Editing a minibinder against a lactoylglutathione lyase family enzyme

The target is a catechol 2,3-dioxygenase-like lactoylglutathione lyase family enzyme.

Target sequence: MFSTGFSGFSVDDVGAARRFYADVLGLRVEGEQMLRVTLGPGRTVLIYPKGPAHVPASFTVLNLVADDVAAAVAELRSRGVEFETYEGTPMQVDDDGVFRGGPDPDPGGSGPEIAWFTDPAGNVLSVIGDDL

Starting binder: HLSPEERERRMREETYEYGREAFQDILERAEKKAEEDPEKREEYEKLIAFIKIFQDWLKKNRYSYEAAKLRQLVDPMIFLIQITLWRLQ

Predicted starting complex, target first:
Amino acid sequence: MFSTGFSGFSVDDVGAARRFYADVLGLRVEGEQMLRVTLGPGRTVLIYPKGPAHVPASFTVLNLVADDVAAAVAELRSRGVEFETYEGTPMQVDDDGVFRGGPDPDPGGSGPEIAWFTDPAGNVLSVIGDDL
Amino acid sequence: HLSPEERERRMREETYEYGREAFQDILERAEKKAEEDPEKREEYEKLIAFIKIFQDWLKKNRYSYEAAKLRQLVDPMIFLIQITLWRLQ
Repeated sequence: MFSTGFSGFSVDDVGAARRFYADVLGLRVEGEQMLRVTLGPGRTVLIYPKGPAHVPASFTVLNLVADDVAAAVAELRSRGVEFETYEGTPMQVDDDGVFRGGPDPDPGGSGPEIAWFTDPAGNVLSVIGDDL
Repeated sequence: HLSPEERERRMREETYEYGREAFQDILERAEKKAEEDPEKREEYEKLIAFIKIFQDWLKKNRYSYEAAKLRQLVDPMIFLIQITLWRLQ
């Protein structure tokens, strides 16, 4: 029936997206007008331009797995990434900027370690400590 | 033809109903699992309490944000709660 698959999402400015995903996030990115992001064998994401017609997804479009979420968050902050603080919500982050699983946080408890940010197009991404 | 203000109000209401329904569905599934699995009852009860905090926050804050921002807050909350329930099973 099917041989393989890939996922994708839009951005408004593909040049800005290319710089962000390649230079800021440090991901393997190929292409100019259509970006192929390679996350591992058989793990690709297509990023394509929609210009002003782009509407950012409200859901997380890409979860980036890190062995040490706090270290990854700190590194991305040093590169200019701003993480969602969720101030005024029950989603309180710790001093590292990481959400650690609930209103009574217990690292390694029932929820994952996770932190959210946006790309230049307003799409939501995460750094998450579990490859689920 | 709706005014921009009327469109925004409707989108906030749609986002509220979306979040309310999602939180309630996950809550009910977690409550059922807590009854079915005594060995993990305490962990399910922590998740249930957490979901109830999100339900209360959403009810109080459905007009505190523009509709697009409210959706971007609610969707990660739903994702987190779903993943937590999934990992317990």

All structures and outcomes here are computed predictions, not measurements, and real binding may differ.

1. Problem: The starting binder is our template, the design to beat. On its third helix, Leu73 touches target Tyr86, Asp75 hydrogen-bonds to target Ser58, and Arg87 forms a salt bridge with target Asp130. How is predicted binding affected by phenylalanine in place of Leu73, alanine in place of Asp75 and tryptophan in place of Arg87? Solution: Negatively, so the template stays. Phe73 reaches more of the target, but the hydrogen bond and salt bridge vanish and the binder shifts. Added bulk probably cannot replace those polar pairings.

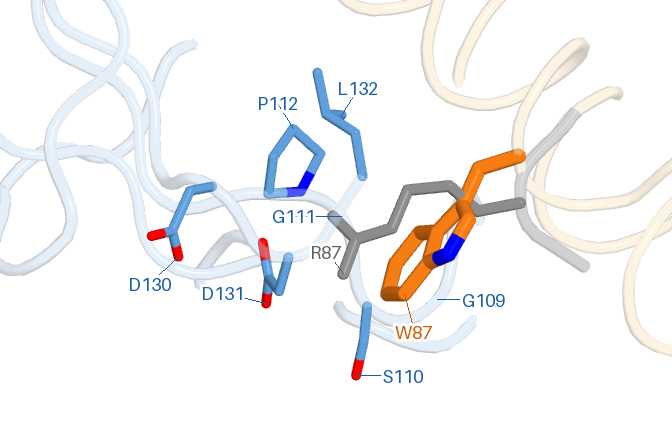
Tryptophan (orange) in place of Arg87 (gray), with target Ser110, Gly111 and Asp130 in blue. The close-ups each come from a single predicted structure, whose polar contacts are dashed; some don't hold up in repeat predictions, and the text doesn't count them.

2. Problem: On the binder's second helix, Phe50 lies against target Phe99 and Pro103, and Phe54 against target Pro90 and Met91; on the third, Lys69 grazes target Glu84. What do arginine in place of Phe50, methionine in place of Phe54 and tyrosine in place of Lys69 do to predicted affinity? Solution: They leave it about unchanged and are dropped. Met54 keeps target Pro90, while Arg50 and Tyr69 contact almost nothing. The contacts do not explain this tolerance.

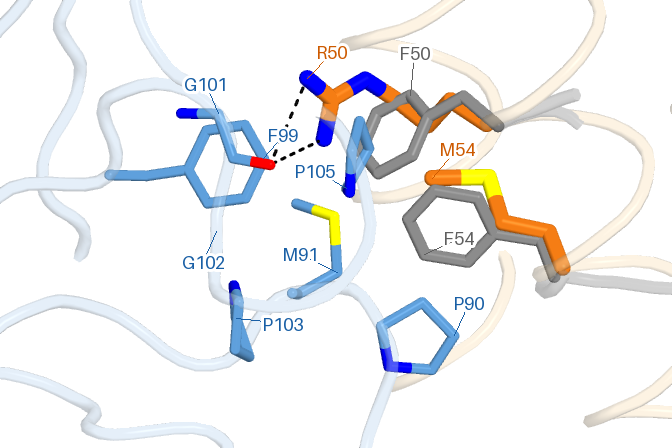
Arginine in place of Phe50 and methionine in place of Phe54, with target Pro90, Met91 and Phe99.

3. Problem: Binder Gln72 and Asp75 meet target Ser58, and Arg87 pairs with target Asp130. True or false: a mutant with tyrosine in place of Gln72, histidine in place of Asp75 and valine in place of Arg87 is predicted to outbind the template? Solution: False, they roughly tie, and the template stays. The salt bridge goes, but Tyr72 hydrogen-bonds to target Glu84, His75 bonds to target Ser58, and Val87 touches target Leu132. Gains may offset the loss.

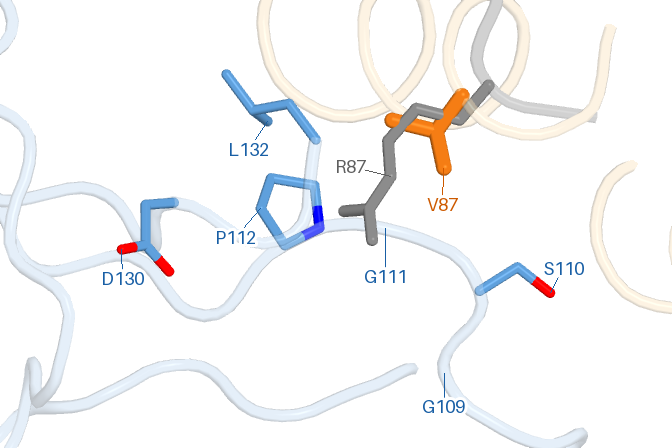
Valine in place of Arg87, with target Asp130 and Leu132.

4. Problem: Binder Arg71 touches target Ser58, Leu80 nestles among target Met91, Phe99 and Pro112, and Ile83 meets target Pro112 and Leu132. If the template acquires glutamate in place of Arg71, alanine in place of Leu80 and valine in place of Ile83, which way does predicted binding move? Solution: Downward. Glu71 takes over Asp75's hydrogen bond to target Ser58, Val83 keeps its partners, and Ala80 retains only target Phe99. An underfilled hydrophobic patch is a plausible cause, though no edit is isolated.

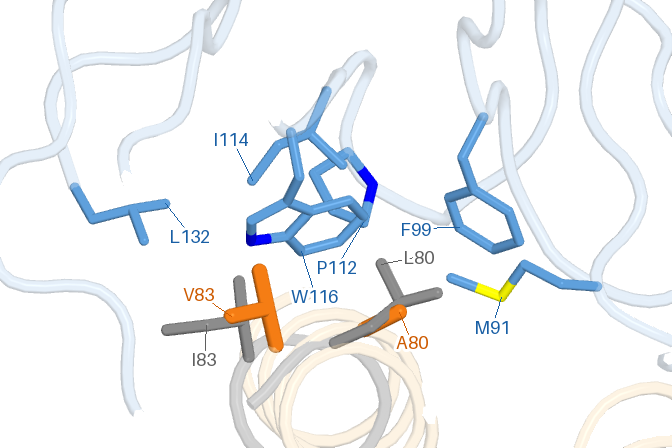
Alanine in place of Leu80 and valine in place of Ile83, with target Met91, Phe99, Pro112 and Leu132.

5. Problem: Binder Phe50 rests on target Phe99 and Pro103, and Leu73 on target Tyr86. How is modelled binding affected by tyrosine in place of Phe50 and lysine in place of Leu73? Solution: It isn't, really, so the template stands. Tyr50 adds a hydrogen bond to the backbone of target Pro90, while Lys73 only brushes the surface. The effects may cancel.

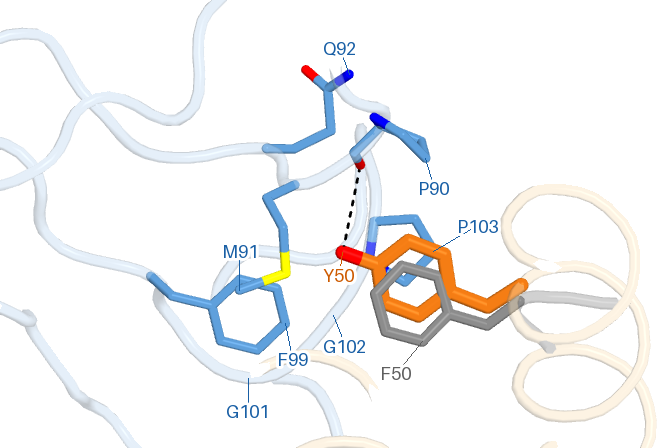
Tyrosine in place of Phe50, with target Pro90, Phe99 and Pro103.

6. Problem: Binder Phe50 still rests on target Phe99 and Pro103, while Ile53, a turn away, touches target Pro90. What do tyrosine in place of Phe50 and glutamate in place of Ile53 do to predicted affinity? Solution: They raise it, and this mutant becomes the template. Tyr50 keeps those ring contacts and hydrogen-bonds to the target backbone at Pro90 and Gln92; Glu53 still touches target Pro90. The hydroxyl plausibly anchors the ring, but the credit belongs to the pair.

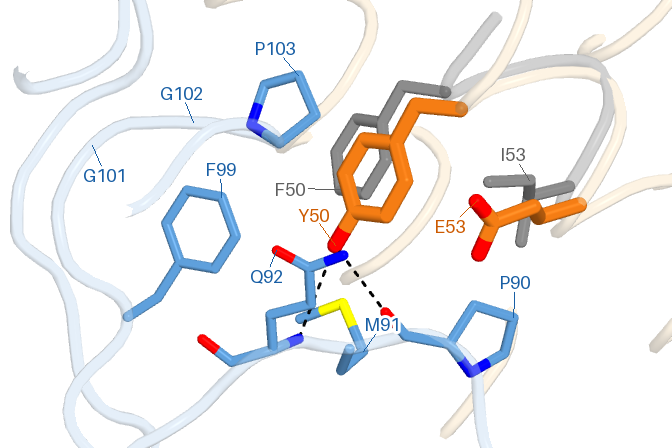
Tyrosine in place of Phe50 and glutamate in place of Ile53, with target Pro90, Gln92 and Phe99.

7. Problem: Tyr65, in a binder loop, skims target Glu87 and Thr89, and binder Arg87 pairs with target Asp130. True or false: isoleucine in place of Tyr65 plus glutamate in place of Arg87 improves predicted binding? Solution: False, the mutant falls far below the template. Ile65 has no lasting contact, and binder Glu87 bonds to the backbone of target Gly111 but loses the salt bridge. Putting a negative charge near target Asp130 is the likelier culprit.

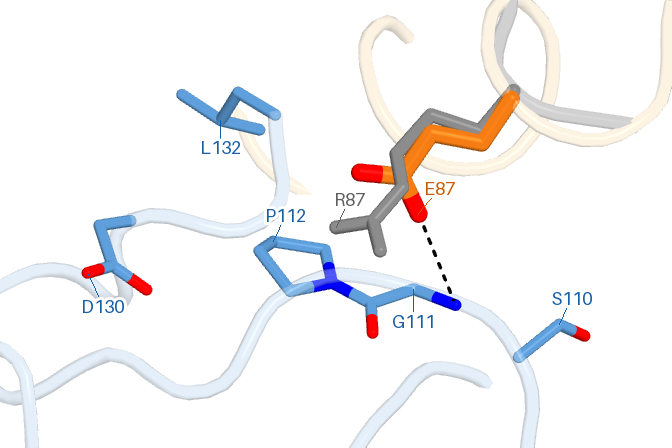
Glutamate in place of Arg87, with target Gly111 and Asp130.

8. Problem: Binder Arg71 touches target Ser58, and Leu88 touches target Ser110. Supposing the template takes methionine in place of Arg71 and alanine in place of Leu88, where does predicted binding go? Solution: Essentially nowhere, and neither edit is kept. Met71 still meets target Ser58, although binder Gln72 and Asp75 let go of it, and Ala88 scarcely reaches the target. Why these losses cost so little is unclear.

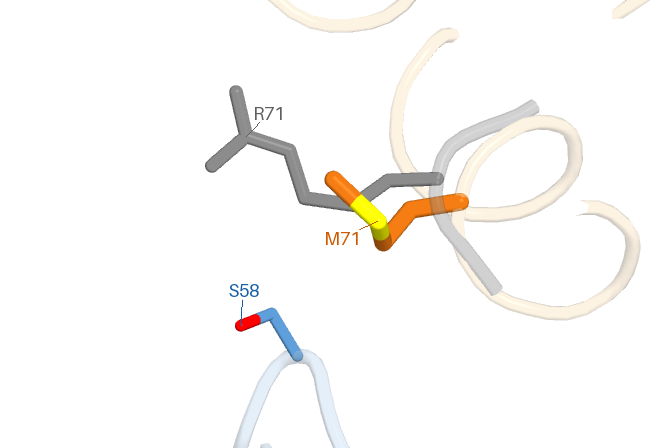
Methionine in place of Arg71, with target Ser58.

9. Problem: In this template, binder Lys69 forms a salt bridge with target Glu84. How is expected binding affected by arginine in place of Lys69? Solution: Hardly at all, so lysine stays. Arg69 makes the same bridge, suggesting that either positive side chain serves.

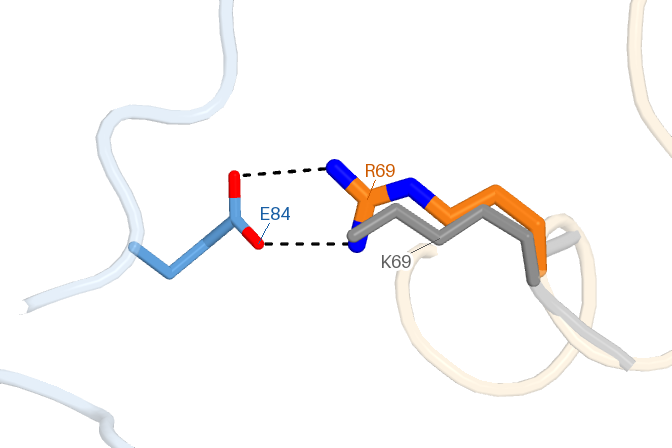
Arginine in place of Lys69, with target Glu84.

10. Problem: Binder Tyr50 bonds to the target backbone and lies against target Phe99 and Pro103, Lys69 pairs with target Glu84, and Pro76 touches target Trp116. What do lysine in place of Tyr50, arginine in place of Lys69 and asparagine in place of Pro76 do to computed affinity? Solution: They lower it. Arg69 keeps the bridge, Asn76 hydrogen-bonds to target Tyr86 and Trp116, and Lys50 retains only a backbone bond to target Pro90. Losing the ring may hurt, yet mutant 2 tolerates that, so Asn76 may share the blame.

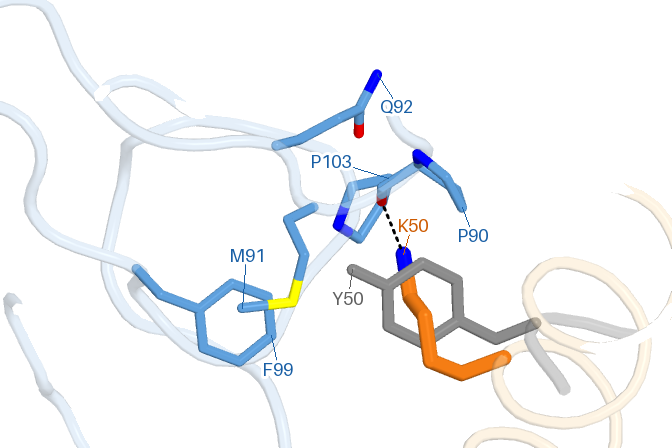
Lysine in place of Tyr50, with target Pro90, Gln92, Phe99 and Pro103.

11. Problem: Pro76 sits within the binder's third helix, against target Trp116. True or false: a mutant with serine in place of Pro76 is expected to outbind the template? Solution: True, and it becomes the new template. Ser76 keeps that contact and hydrogen-bonds to target Tyr86. A small hydroxyl seems to suit the space by these aromatic rings, and removing proline may also ease the helix.

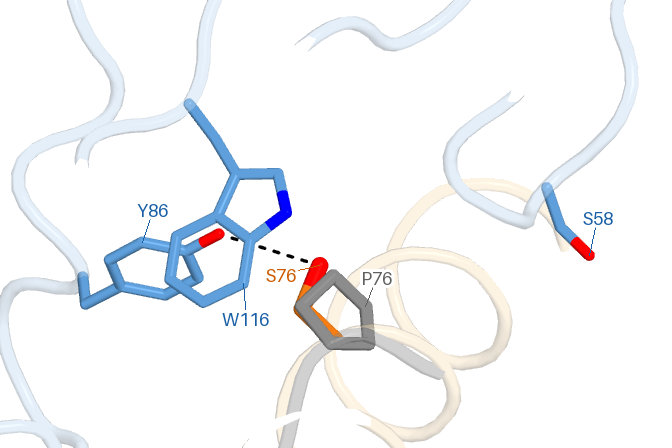
Serine in place of Pro76, with target Tyr86 and Trp116.

12. Problem: Binder Trp57 hydrogen-bonds to the backbone of target Gly88, Arg71 touches target Ser58, and Met77 lies on target Thr89 and Met91. Given threonine in place of Trp57, asparagine in place of Arg71 and tyrosine in place of Met77, which way does modelled binding move? Solution: Steeply downward. Thr57 loses the backbone bond, Tyr77 loses target Thr89, and Asn71 bonds to target Ser58 as binder Asp75 releases it. Binder Tyr50 also loses its bond to target Pro90. The fit along that target loop probably suffers, though no single edit can be blamed.

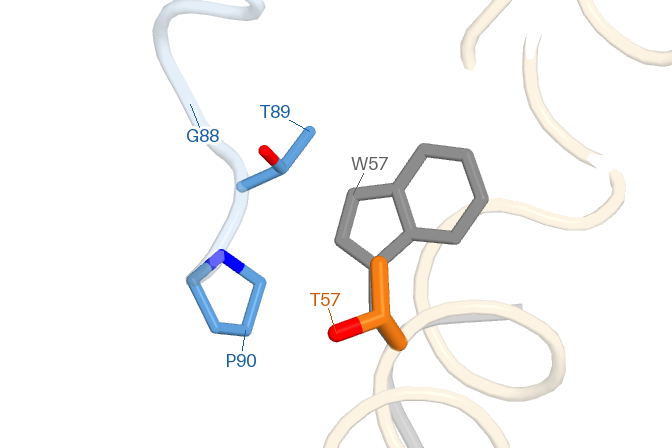
Threonine in place of Trp57, with target Gly88, Thr89 and Pro90.

13. Problem: Binder Arg71 touches target Ser58, while Arg87 bridges to target Asp130 and bonds to the backbone of target Ser110. How is predicted binding affected by methionine in place of Arg71 and threonine in place of Arg87? Solution: Very negatively. Met71 preserves its contact, but Thr87 merely grazes target Leu132. Threonine presumably lacks the reach and charge needed, and unlike mutant 3, this one has no new hydrogen bonds to compensate. Met71 may contribute too.

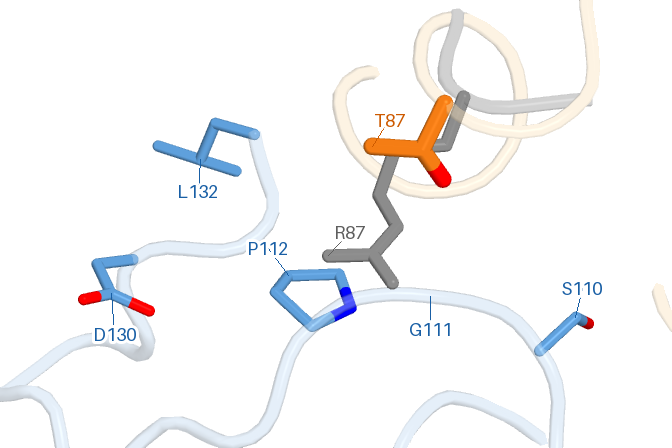
Threonine in place of Arg87, with target Ser110, Asp130 and Leu132.

14. Problem: Thr84, late in the binder's third helix, rests on a target loop at Ser110 and Gly111. What does histidine in place of Thr84 do to predicted affinity? Solution: It lowers it sharply. Yet His84 hydrogen-bonds to both residues and also reaches target Phe99 and Gly102. The contacts do not account for the drop; perhaps the larger ring crowds the loop or is costly to bury.

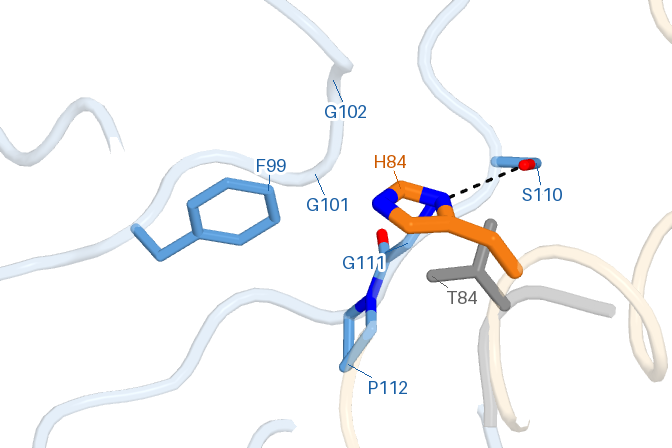
Histidine in place of Thr84, with target Phe99, Ser110 and Gly111.

15. Problem: Lys46, on the binder's second helix, forms a salt bridge with target Asp104. True or false: a mutant with tyrosine in place of Lys46 beats the template in predicted binding? Solution: False, they are about level, and lysine stays. Tyr46 lies against target Pro103, Asp104 and Gly108 and bonds to that aspartate's backbone, apparently an even trade for the charge pair.

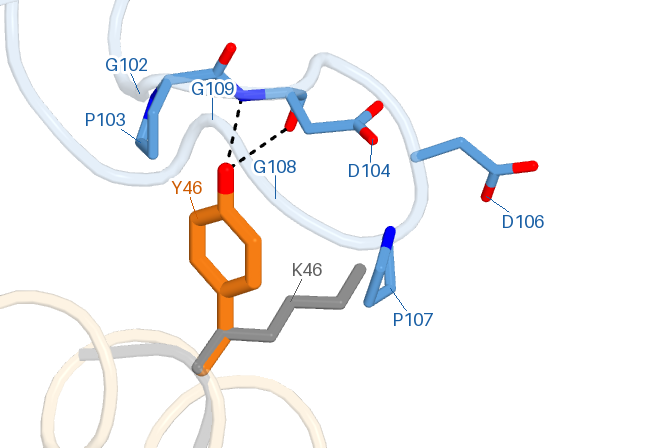
Tyrosine in place of Lys46, with target Pro103, Asp104 and Gly108.

16. Problem: Binder Arg71 leans on target Ser58. If the template acquires only methionine in place of Arg71, which way does expected binding move? Solution: Downward. Met71 touches the same serine, so the contacts offer no explanation. Since mutant 8 carries this edit and ties, its cost seems to depend on the rest of the sequence.

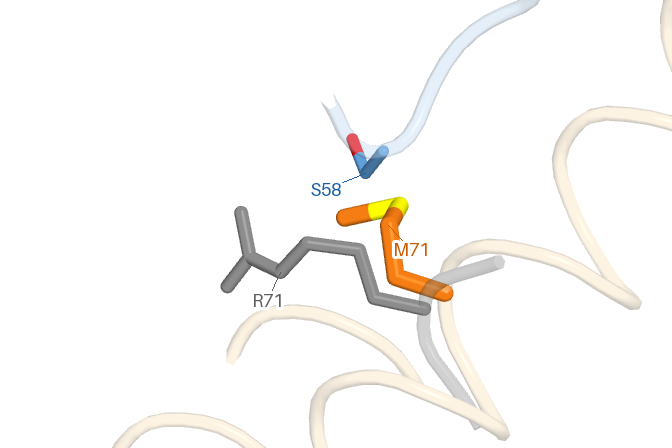
Methionine in place of Arg71, with target Ser58.

17. Problem: Binder Lys69 pairs with target Glu84, Phe79 touches target Ile114, and Trp86 touches target Leu132. How is predicted binding affected by arginine in place of Lys69, leucine in place of Phe79 and serine in place of Trp86? Solution: Positively, and all three edits are kept. Arg69 holds the bridge, Leu79 meets target Thr60 instead, and Ser86 makes no stable contact. Arg69 alone is neutral in an earlier template, so shedding one or both bulky rings may be what helps, though the contacts do not show why.

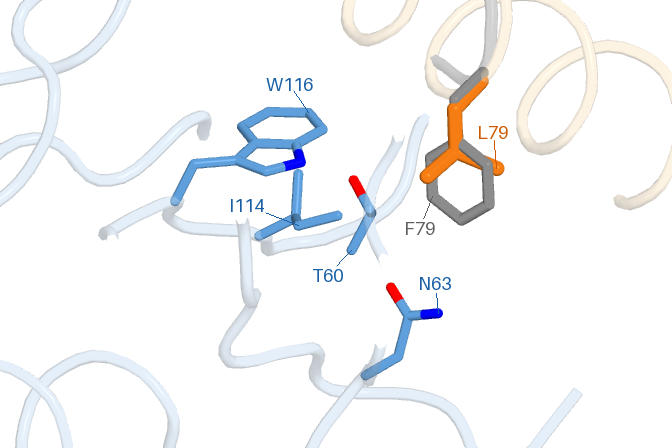
Leucine in place of Phe79, with target Thr60, Ile114 and Trp116.

Mutant 17 is the best design overall, with predicted binding far better than the starting binder's and a confidently modelled interface. It carries Tyr50 and Glu53 from mutant 6, Ser76 from mutant 11, and its own Arg69, Leu79 and Ser86.

Final binder: HLSPEERERRMREETYEYGREAFQDILERAEKKAEEDPEKREEYEKLIAYIKEFQDWLKKNRYSYEAARLRQLVDSMILLIQITLSRLQ

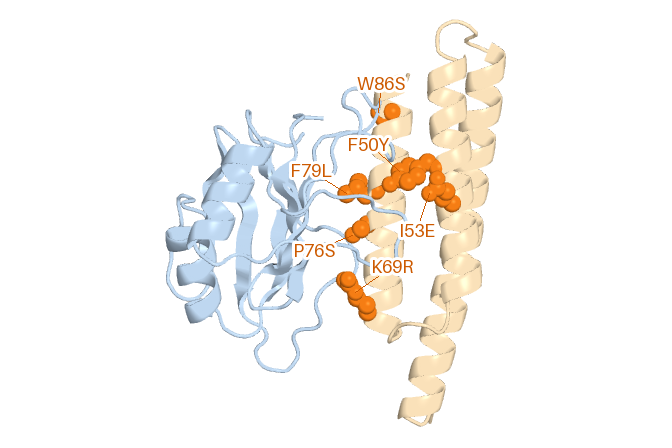
The final complex, with the target pale blue, the binder pale orange and side chains that differ from the start as orange spheres.

What, then, does this target want? On the binder's second helix, the predictions favor aromatic side chains along the target loop from Gly88 to Met91: Tyr50 and Trp57 hydrogen-bond to its backbone, with Phe54 and Glu53 resting between them. On the third helix, they favor hydrophobic Met77, Leu80 and Ile83 across target Met91, Phe99, Pro112 and Leu132, a small polar Ser76 beside target Tyr86, and a compact Thr84 against target Ser110 and Gly111. Around this core, they favor binder Arg87 facing target Asp130, lysine or arginine at binder position 69 facing target Glu84, and binder Arg71 and Asp75 by target Ser58. Large rings appear unnecessary at binder positions 79 and 86.

The predictions argue against histidine at binder position 84 and, in at least one template, methionine at 71. On the less direct evidence of combined edits, they also discourage shrinking binder Trp57 or Leu80, reversing the charge of Arg87, or removing that arginine without compensating contacts elsewhere.